Student: The target is large ribosomal subunit protein uL10 from Candidatus Tectomicrobia, possibly just one domain of it: MADKAETVAALHAKFGAVKGAVVSDYRGLNVQEMSTLRKRLREVEVELHVVKNTLARRAAAETDFERIAESFVGPTSIAFTEGDVVAMAKVMTEYAKSEPKLEIRAGLAEGQALTPEQVAALAELPPREVLLAQALGSLKSPMSGLVGVLQGVVRQFVYVLNAIQQEKENQSS

The starting design is a 67-residue minibinder: SGPLRVLAEYGRELLEILREIMREVEREYRREGIPEEALEEMKRELREIYEEVERNYRRVMRLLAAQ

Folding the sequences together gives this model.
Amino acid sequence: MADKAETVAALHAKFGAVKGAVVSDYRGLNVQEMSTLRKRLREVEVELHVVKNTLARRAAAETDFERIAESFVGPTSIAFTEGDVVAMAKVMTEYAKSEPKLEIRAGLAEGQALTPEQVAALAELPPREVLLAQALGSLKSPMSGLVGVLQGVVRQFVYVLNAIQQEKENQSS
Amino acid sequence: SGPLRVLAEYGRELLEILREIMREVEREYRREGIPEEALEEMKRELREIYEEVERNYRRVMRLLAAQ
Repeated sequence: MADKAETVAALHAKFGAVKGAVVSDYRGLNVQEMSTLRKRLREVEVELHVVKNTLARRAAAETDFERIAESFVGPTSIAFTEGDVVAMAKVMTEYAKSEPKLEIRAGLAEGQALTPEQVAALAELPPREVLLAQALGSLKSPMSGLVGVLQGVVRQFVYVLNAIQQEKENQSS
Repeated sequence: SGPLRVLAEYGRELLEILREIMREVEREYRREGIPEEALEEMKRELREIYEEVERNYRRVMRLLAAQ
């Protein structure tokens, strides 16, 4: 059995290495549901870890995760990515829609705390790989399809920007 | 501000992807022998899309600068 110091050290190293994270409450999810979530996250190179809150709070010291450490209450899981934060946000948000027992508590991106609403806003963007596949796939159909796909992406970008701006204004009053 | 920085990087990448798409469209149209008038119309539509992304990317950068 690894001792608590080893667990904290490993988690602390993880907290220092990642570009983004999503903290969620997994209360009520069964083993099958958790396995499904892990599989979907693995497809976008995101790790999911169930953590003990006291150890996670210790590990967060002197990392950007201090900004979201208050979310380490109750049954806690953390999704970690060293890559595409949008892809992670999308998987987590879509899963929570289909399995409402999973509740997103907070996120972290580029060293900054995200509210659950901001995580959901980022999830509305197509991931880069999806965007390229859609655009290149449209080249084999009437070119009006390409314009339509790209216009849709732009509308999503603008929608997300407006949502983030609105939420920022609400927080600043 | 974290979400704005993610959006800024996304916007920059989107502009790069659009430039790549514009080049690939021109290559494919010429390879398929599509008339120049149709190519120019497609280029104009793609440029309009590019400019809309660019305007909104500038919005993101202004919001970041105001922090």

How does it sit?

Tutor: Its two helices lie along a largely hydrophobic, helical surface. In the first, L7, Y10, L14, I17, L18 and I21 meet target side chains including L125, L131, L150 and F157. The second runs along the target from M143 to Q165. All structures and outcomes here are computed, so each verdict reflects a predicted interface and not an experiment. Each variant is compared with the parent sequence, the best design so far.

Student: What happens with L7->M, Y10->F, M42->Y and N56->F?

Tutor: The calculation disfavors them. In the parent sequence, L7 and Y10 both touch target F157, and Y10 hydrogen-bonds to the backbone of target P126. Phenylalanine lacks the hydroxyl for such a bond, a possible cost, but the variant has no reliable pose to inspect.

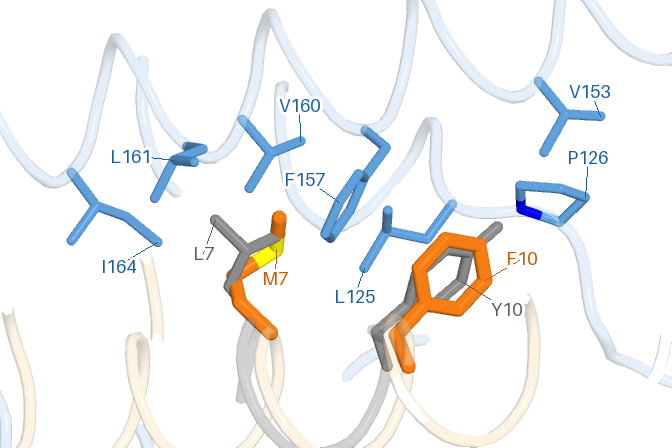
L7->M and Y10->F near target L125, P126 and F157, with old side chains gray, new ones orange and target residues blue. Here and below, any dashes link polar atoms that lie close in one sampled model; a bond that most other predictions lack is treated as absent in the text.

Student: And P3->M, I21->Q, Y29->W and L63->T?

Tutor: This variant scores below the parent sequence, and its placement is uncertain. Binder I21 sat against target A135, L146 and L150, a nonpolar patch that may suit glutamine poorly.

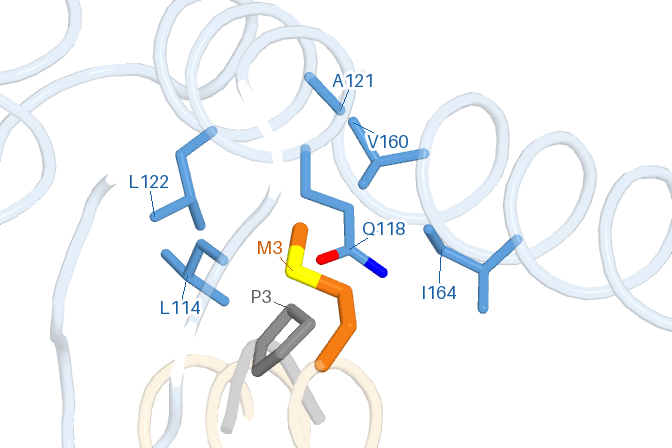
P3->M beside target L114, Q118 and I164.

Student: What about I17->W, M42->Q, E52->D and Q67->L?

Tutor: The modelled interface deteriorates, leaving no dependable pose. Binder I17 lay against target L131 and L132, and M42 against M143 and V147. Added bulk at the first site or polarity at the second could be responsible.

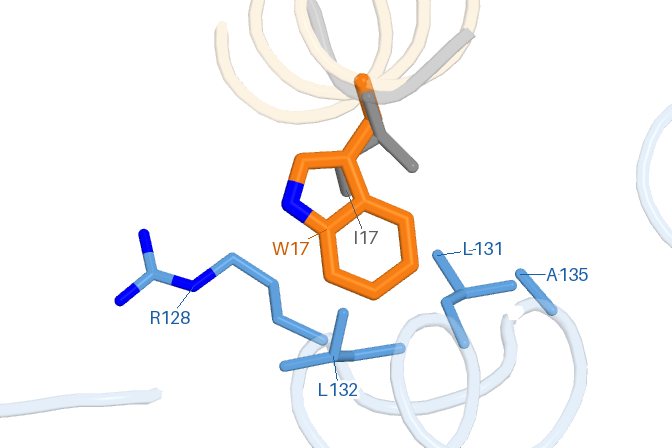
I17->W near target R128, L131 and L132.

Student: How do S1->N, V6->W, L18->I and L63->T fare?

Tutor: They are inferior by the score. Binder V6, L18 and L63 touched target L122, L150 and Q165, respectively. Tryptophan may crowd the first contact, though the new arrangement is too uncertain to tell.

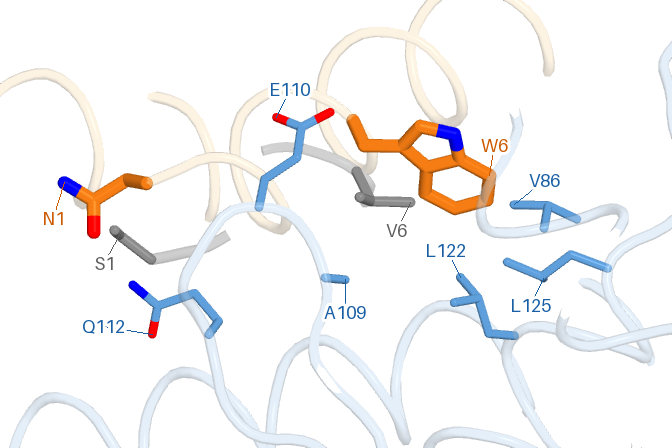
V6->W and S1->N near target E110, Q112 and L122.

Student: Suppose we take G2->A, L7->F, E20->D and E45->Q.

Tutor: That variant is disfavored and cannot be placed with confidence. Of these binder residues, L7 had the broadest packing, among target L125, F157 and L161, where a rigid ring might fit less easily.

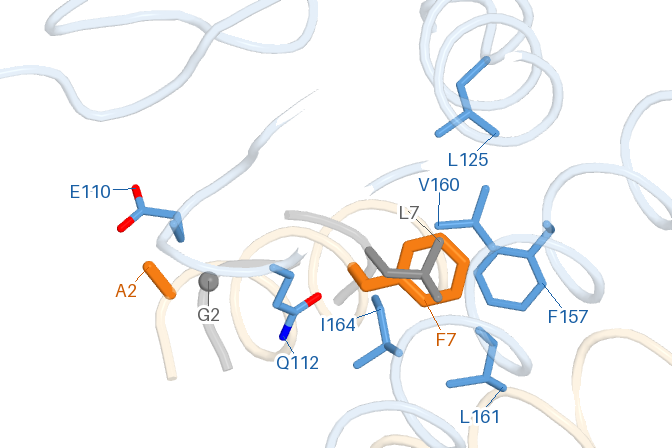
L7->F and G2->A with target E110, Q112, L125, F157 and L161.

Student: What of L14->V, L18->Q, I21->G and Y57->F?

Tutor: They score far below the parent sequence, with no trustworthy pose. Binder L14, L18 and I21 formed a hydrophobic stripe against target residues including V153, L150 and A135. Shortening one, making one polar and removing the third side chain plausibly strips away that packing.

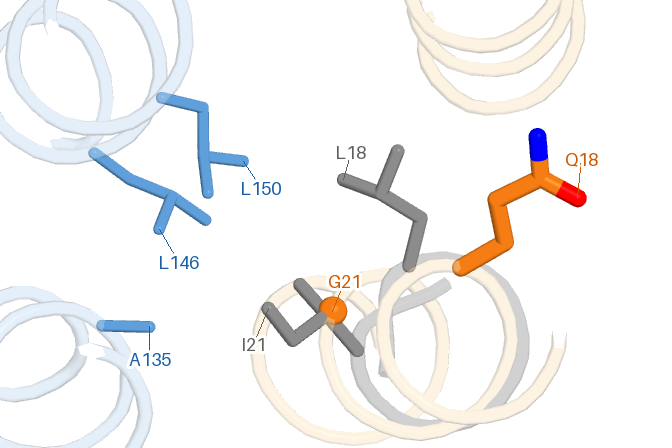
I21->G and L18->Q, laid onto the earlier design's pose, by target A135, L146 and L150.

Student: And P3->E, M42->F, E45->R and N56->E?

Tutor: The calculation disfavors this set and settles on no clear placement. Binder P3 touched target L114, Q118 and I164, while N56 touched F157 and V158. Both mostly nonpolar sites are offered a charge, which may be costly.

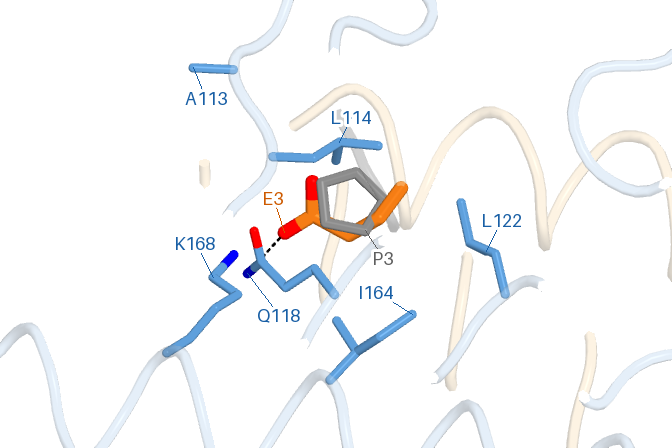
P3->E near target L114, Q118 and I164.

Student: What do E13->L, I21->W and M42->W do?

Tutor: The modelled interface deteriorates. Binder E13 lay against target R128, so leucine gives up a complementary charge. The tryptophans may also overfill the space around target L146 and V147, but the pose is too doubtful to confirm it.

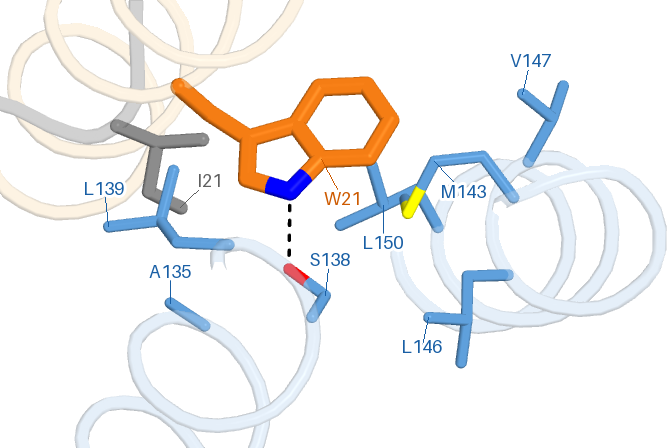
I21->W near target A135, L146 and L150.

Student: How about L4->Y, G11->P, L46->K and L63->Q?

Tutor: These are far inferior by the score, and the binder's position is unresolved. L4 had rested on target I164 and K168. G11 and L46 only grazed the target, so the damage may be internal: proline in mid-helix tends to break it.

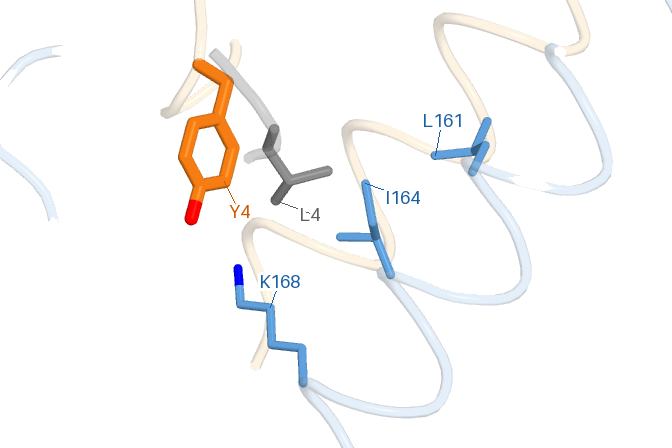
L4->Y, laid onto the earlier design's pose, near target L161, I164 and K168.

Student: What does P3->A do alone?

Tutor: It is favored by the calculation and joins the parent sequence. Alanine keeps the contacts with target Q118 and I164 and loses L114, while binder M42 gains target L146. The small, helix-friendly residue may let the binder settle differently, though the contacts alone do not establish why it helps.

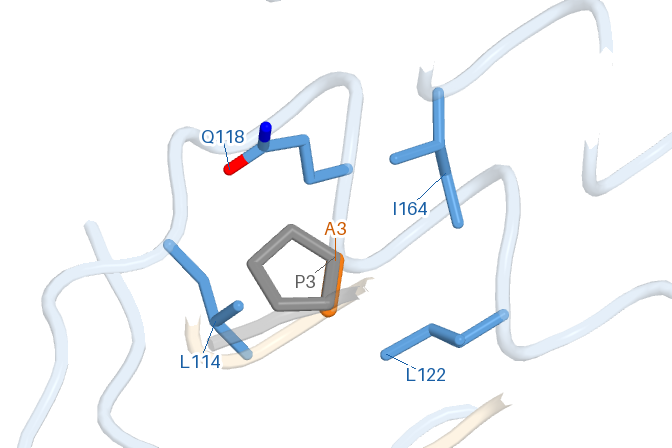
P3->A beside target L114, Q118 and I164.

Student: With A3 in place, what about L18->K, Y29->Q and E45->M?

Tutor: The variant scores far below the new parent sequence and has no credible pose. Binder Y29 and E45 only brushed the target, so suspicion falls on putting a charge at position 18, against hydrophobic target L150.

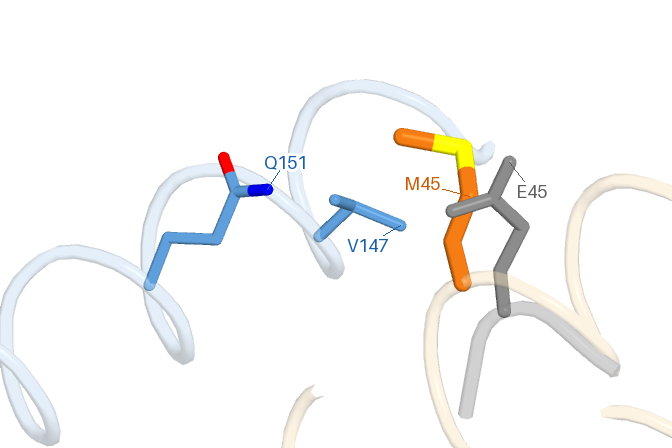
E45->M near target V147 and Q151.

Student: And Y10->M, E13->D and Q67->W?

Tutor: The modelled interface deteriorates sharply, and no pose is convincing. Binder Y10 supplied a ring against target L125, P126 and F157, plus its hydrogen bond; methionine offers neither ring nor hydroxyl. E13 formed a salt bridge with target R128, which aspartate could in principle preserve.

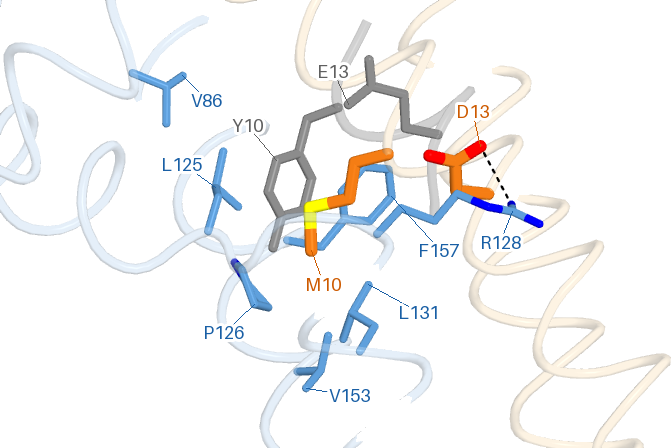
Y10->M and E13->D near target P126, R128 and F157.

Student: What about M22->A?

Tutor: It scores about level, so the parent sequence keeps M22. Neither side chain makes steady contact with the target, which probably explains the indifference.

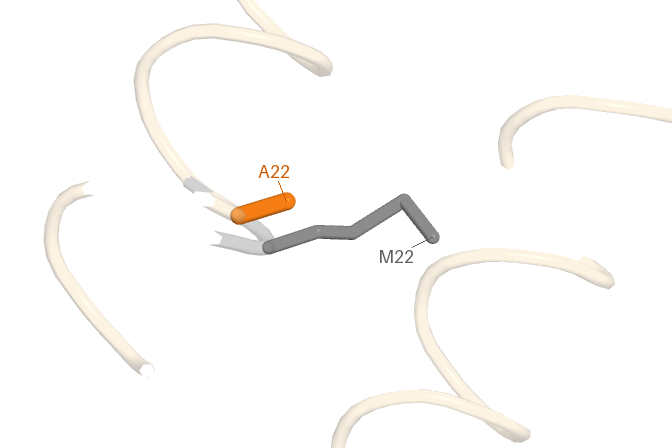
M22->A, with no target residue close enough to draw.

Student: How do E9->R, E13->D, E45->R and Q67->E fare?

Tutor: The modelled interface improves, and all four are carried forward. Binder E9 faced a like charge in target E110; R9 forms a salt bridge with it, although it also nears the target's positive K19. E67 pairs with target K168, which glutamine only skimmed. D13 keeps the bridge to target R128, and R45 lies more fully against target V147. Better charge matching is a reasonable inference, but no single edit can be credited.

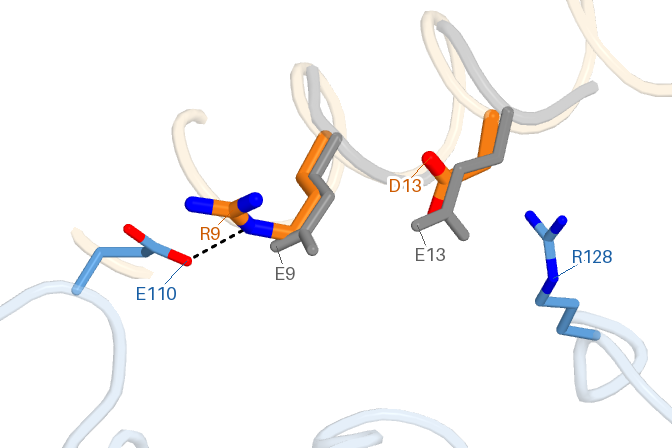
E9->R and E13->D with target E110 and R128.

Student: What happens with G2->P, R5->A, V6->S and I17->L?

Tutor: They are strongly disfavored, with no reliable placement. Binder R5 lay against target E110 and Q112, and V6 against L122. Alanine loses the reach and charge, and serine the nonpolar surface, perhaps loosening this end of the helix.

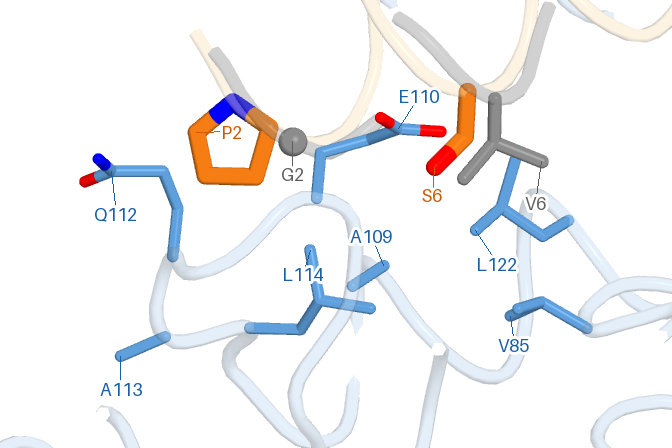
G2->P and V6->S near target E110, Q112 and L122.

Student: And S1->E, L18->I, E52->Q and L63->V?

Tutor: This variant is far inferior by the score. Binder I18 loses leucine's contact with target L150, while Q52 and V63 only graze target V154 and Q165. E1 remains marginal. Binder V6 gains target V85, but R5 loses target Q112 and L7 loses L122 and I164. Packing seems to thin along both helices; even isoleucine, with leucine's atoms branched differently, need not reach the same partner.

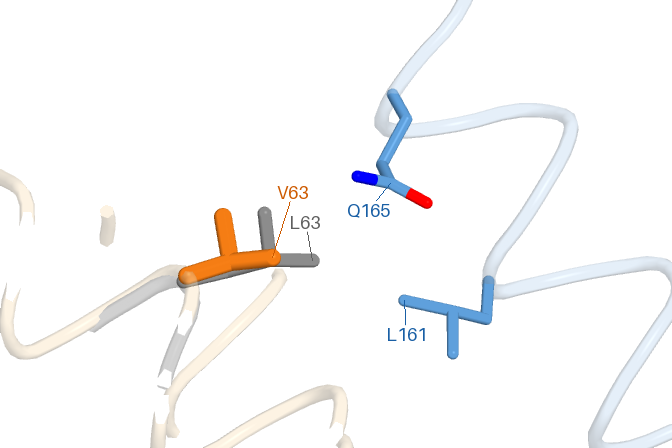
L63->V near target L161 and Q165.

Student: What about I17->D, E28->Q and V60->I?

Tutor: They score above the parent sequence and become part of it. D17 trades packing on target L131 and L132 for a salt bridge with R128. Q28 reaches target L139, where glutamate had no steady contact, and the larger I60 adds target F157 while keeping L161. Binder Y10, E20 and E24 gain target R128, L132 and L136, respectively, while L14 loses L131 and N56 loses F157. The new charge pair and packing may outweigh those losses, but their shares cannot be separated.

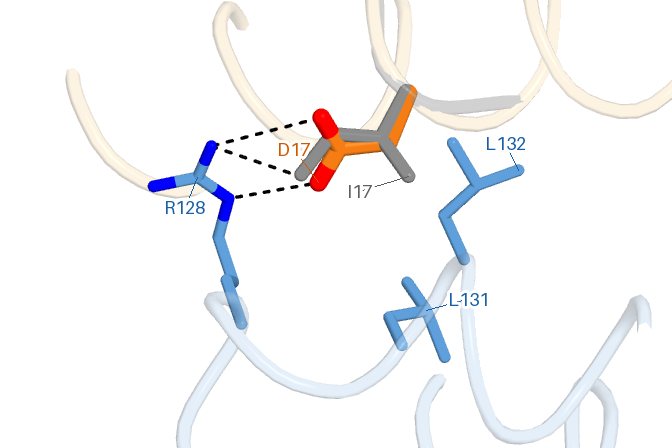
I17->D near target R128, L131 and L132.

Student: What does E24->A do?

Tutor: The score is essentially unchanged, and E24 stays. Glutamate rested on target L136, whereas alanine only brushes L136 and L139, so that contact appears to contribute little.

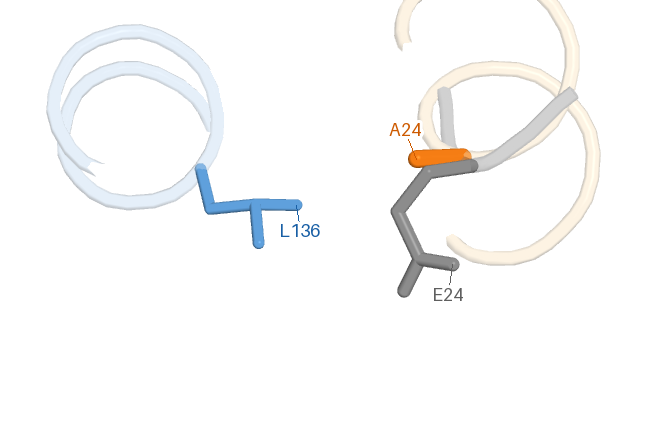
E24->A beside target L136.

Student: And L14->N, E20->Q, I21->L and V53->I?

Tutor: The modelled interface deteriorates greatly. Polar N14 only grazes target V153 and L131, Q20 and L21 both lose target L132, and I53 simply keeps V154. Binder N56 regains target F157, but Y10 loses its contact with R128 and L18 with L150. Disruption of the first helix's hydrophobic stripe is a likely explanation.

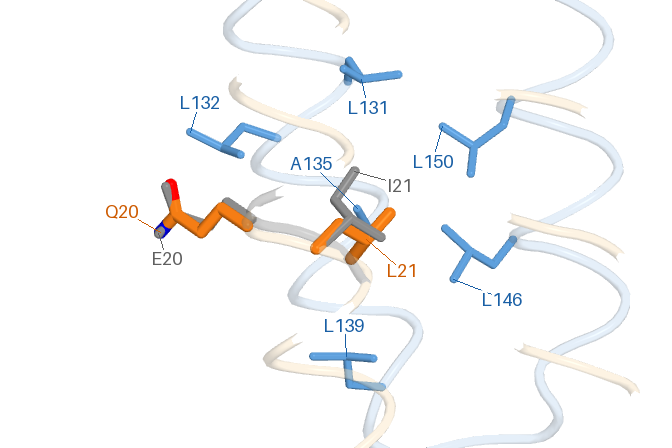
I21->L and E20->Q near target L132, A135 and L150.

Student: Which design comes out best overall?

Tutor: The one combining P3->A, E9->R, E13->D, I17->D, E28->Q, E45->R, V60->I and Q67->E. It scores far above the start, with a confidently predicted interface: SGALRVLARYGRDLLEDLREIMREVERQYRREGIPEEALEEMKRRLREIYEEVERNYRRIMRLLAAE

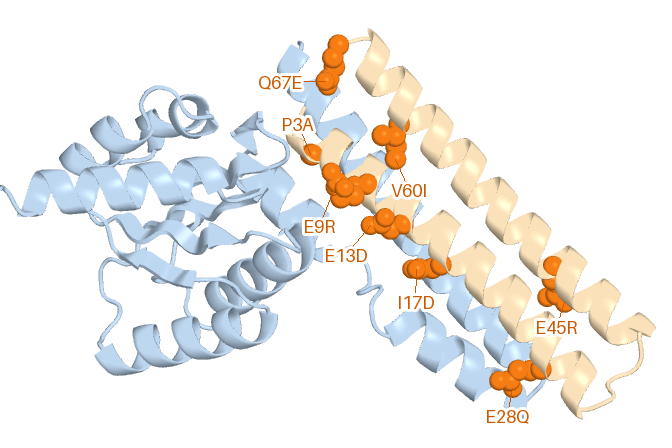
The final complex, with the target pale blue, the binder pale orange and side chains that differ from the start as orange spheres.

Student: So what does this target want from a binder?

Tutor: The predictions favor a hydrophobic center with matched charges around it. On the first helix, that means L7 among target L125, F157 and L161, Y10 with its ring and hydrogen bond at target P126, and L14, L18 and I21 against target V153, L150 and A135. On the second, M42, I49, V53 and I60 follow the target from M143 to L161, and R59 hydrogen-bonds to target N162 and Q165.

Around that center, they favor a small alanine at binder position 3, a positive side chain at 9 for target E110, and acidic ones at 13 and 17 for target R128 and at 67 for target K168. Positions 22 and 24 tolerate alanine.

They argue against polar or smaller residues in the hydrophobic stripe, aromatic replacements at 21 or 42, losing Y10, and proline in mid-helix. Most of these edits came in groups, so the overall pattern is better supported than any one position's rule, and whether any of these designs really binds is unknown.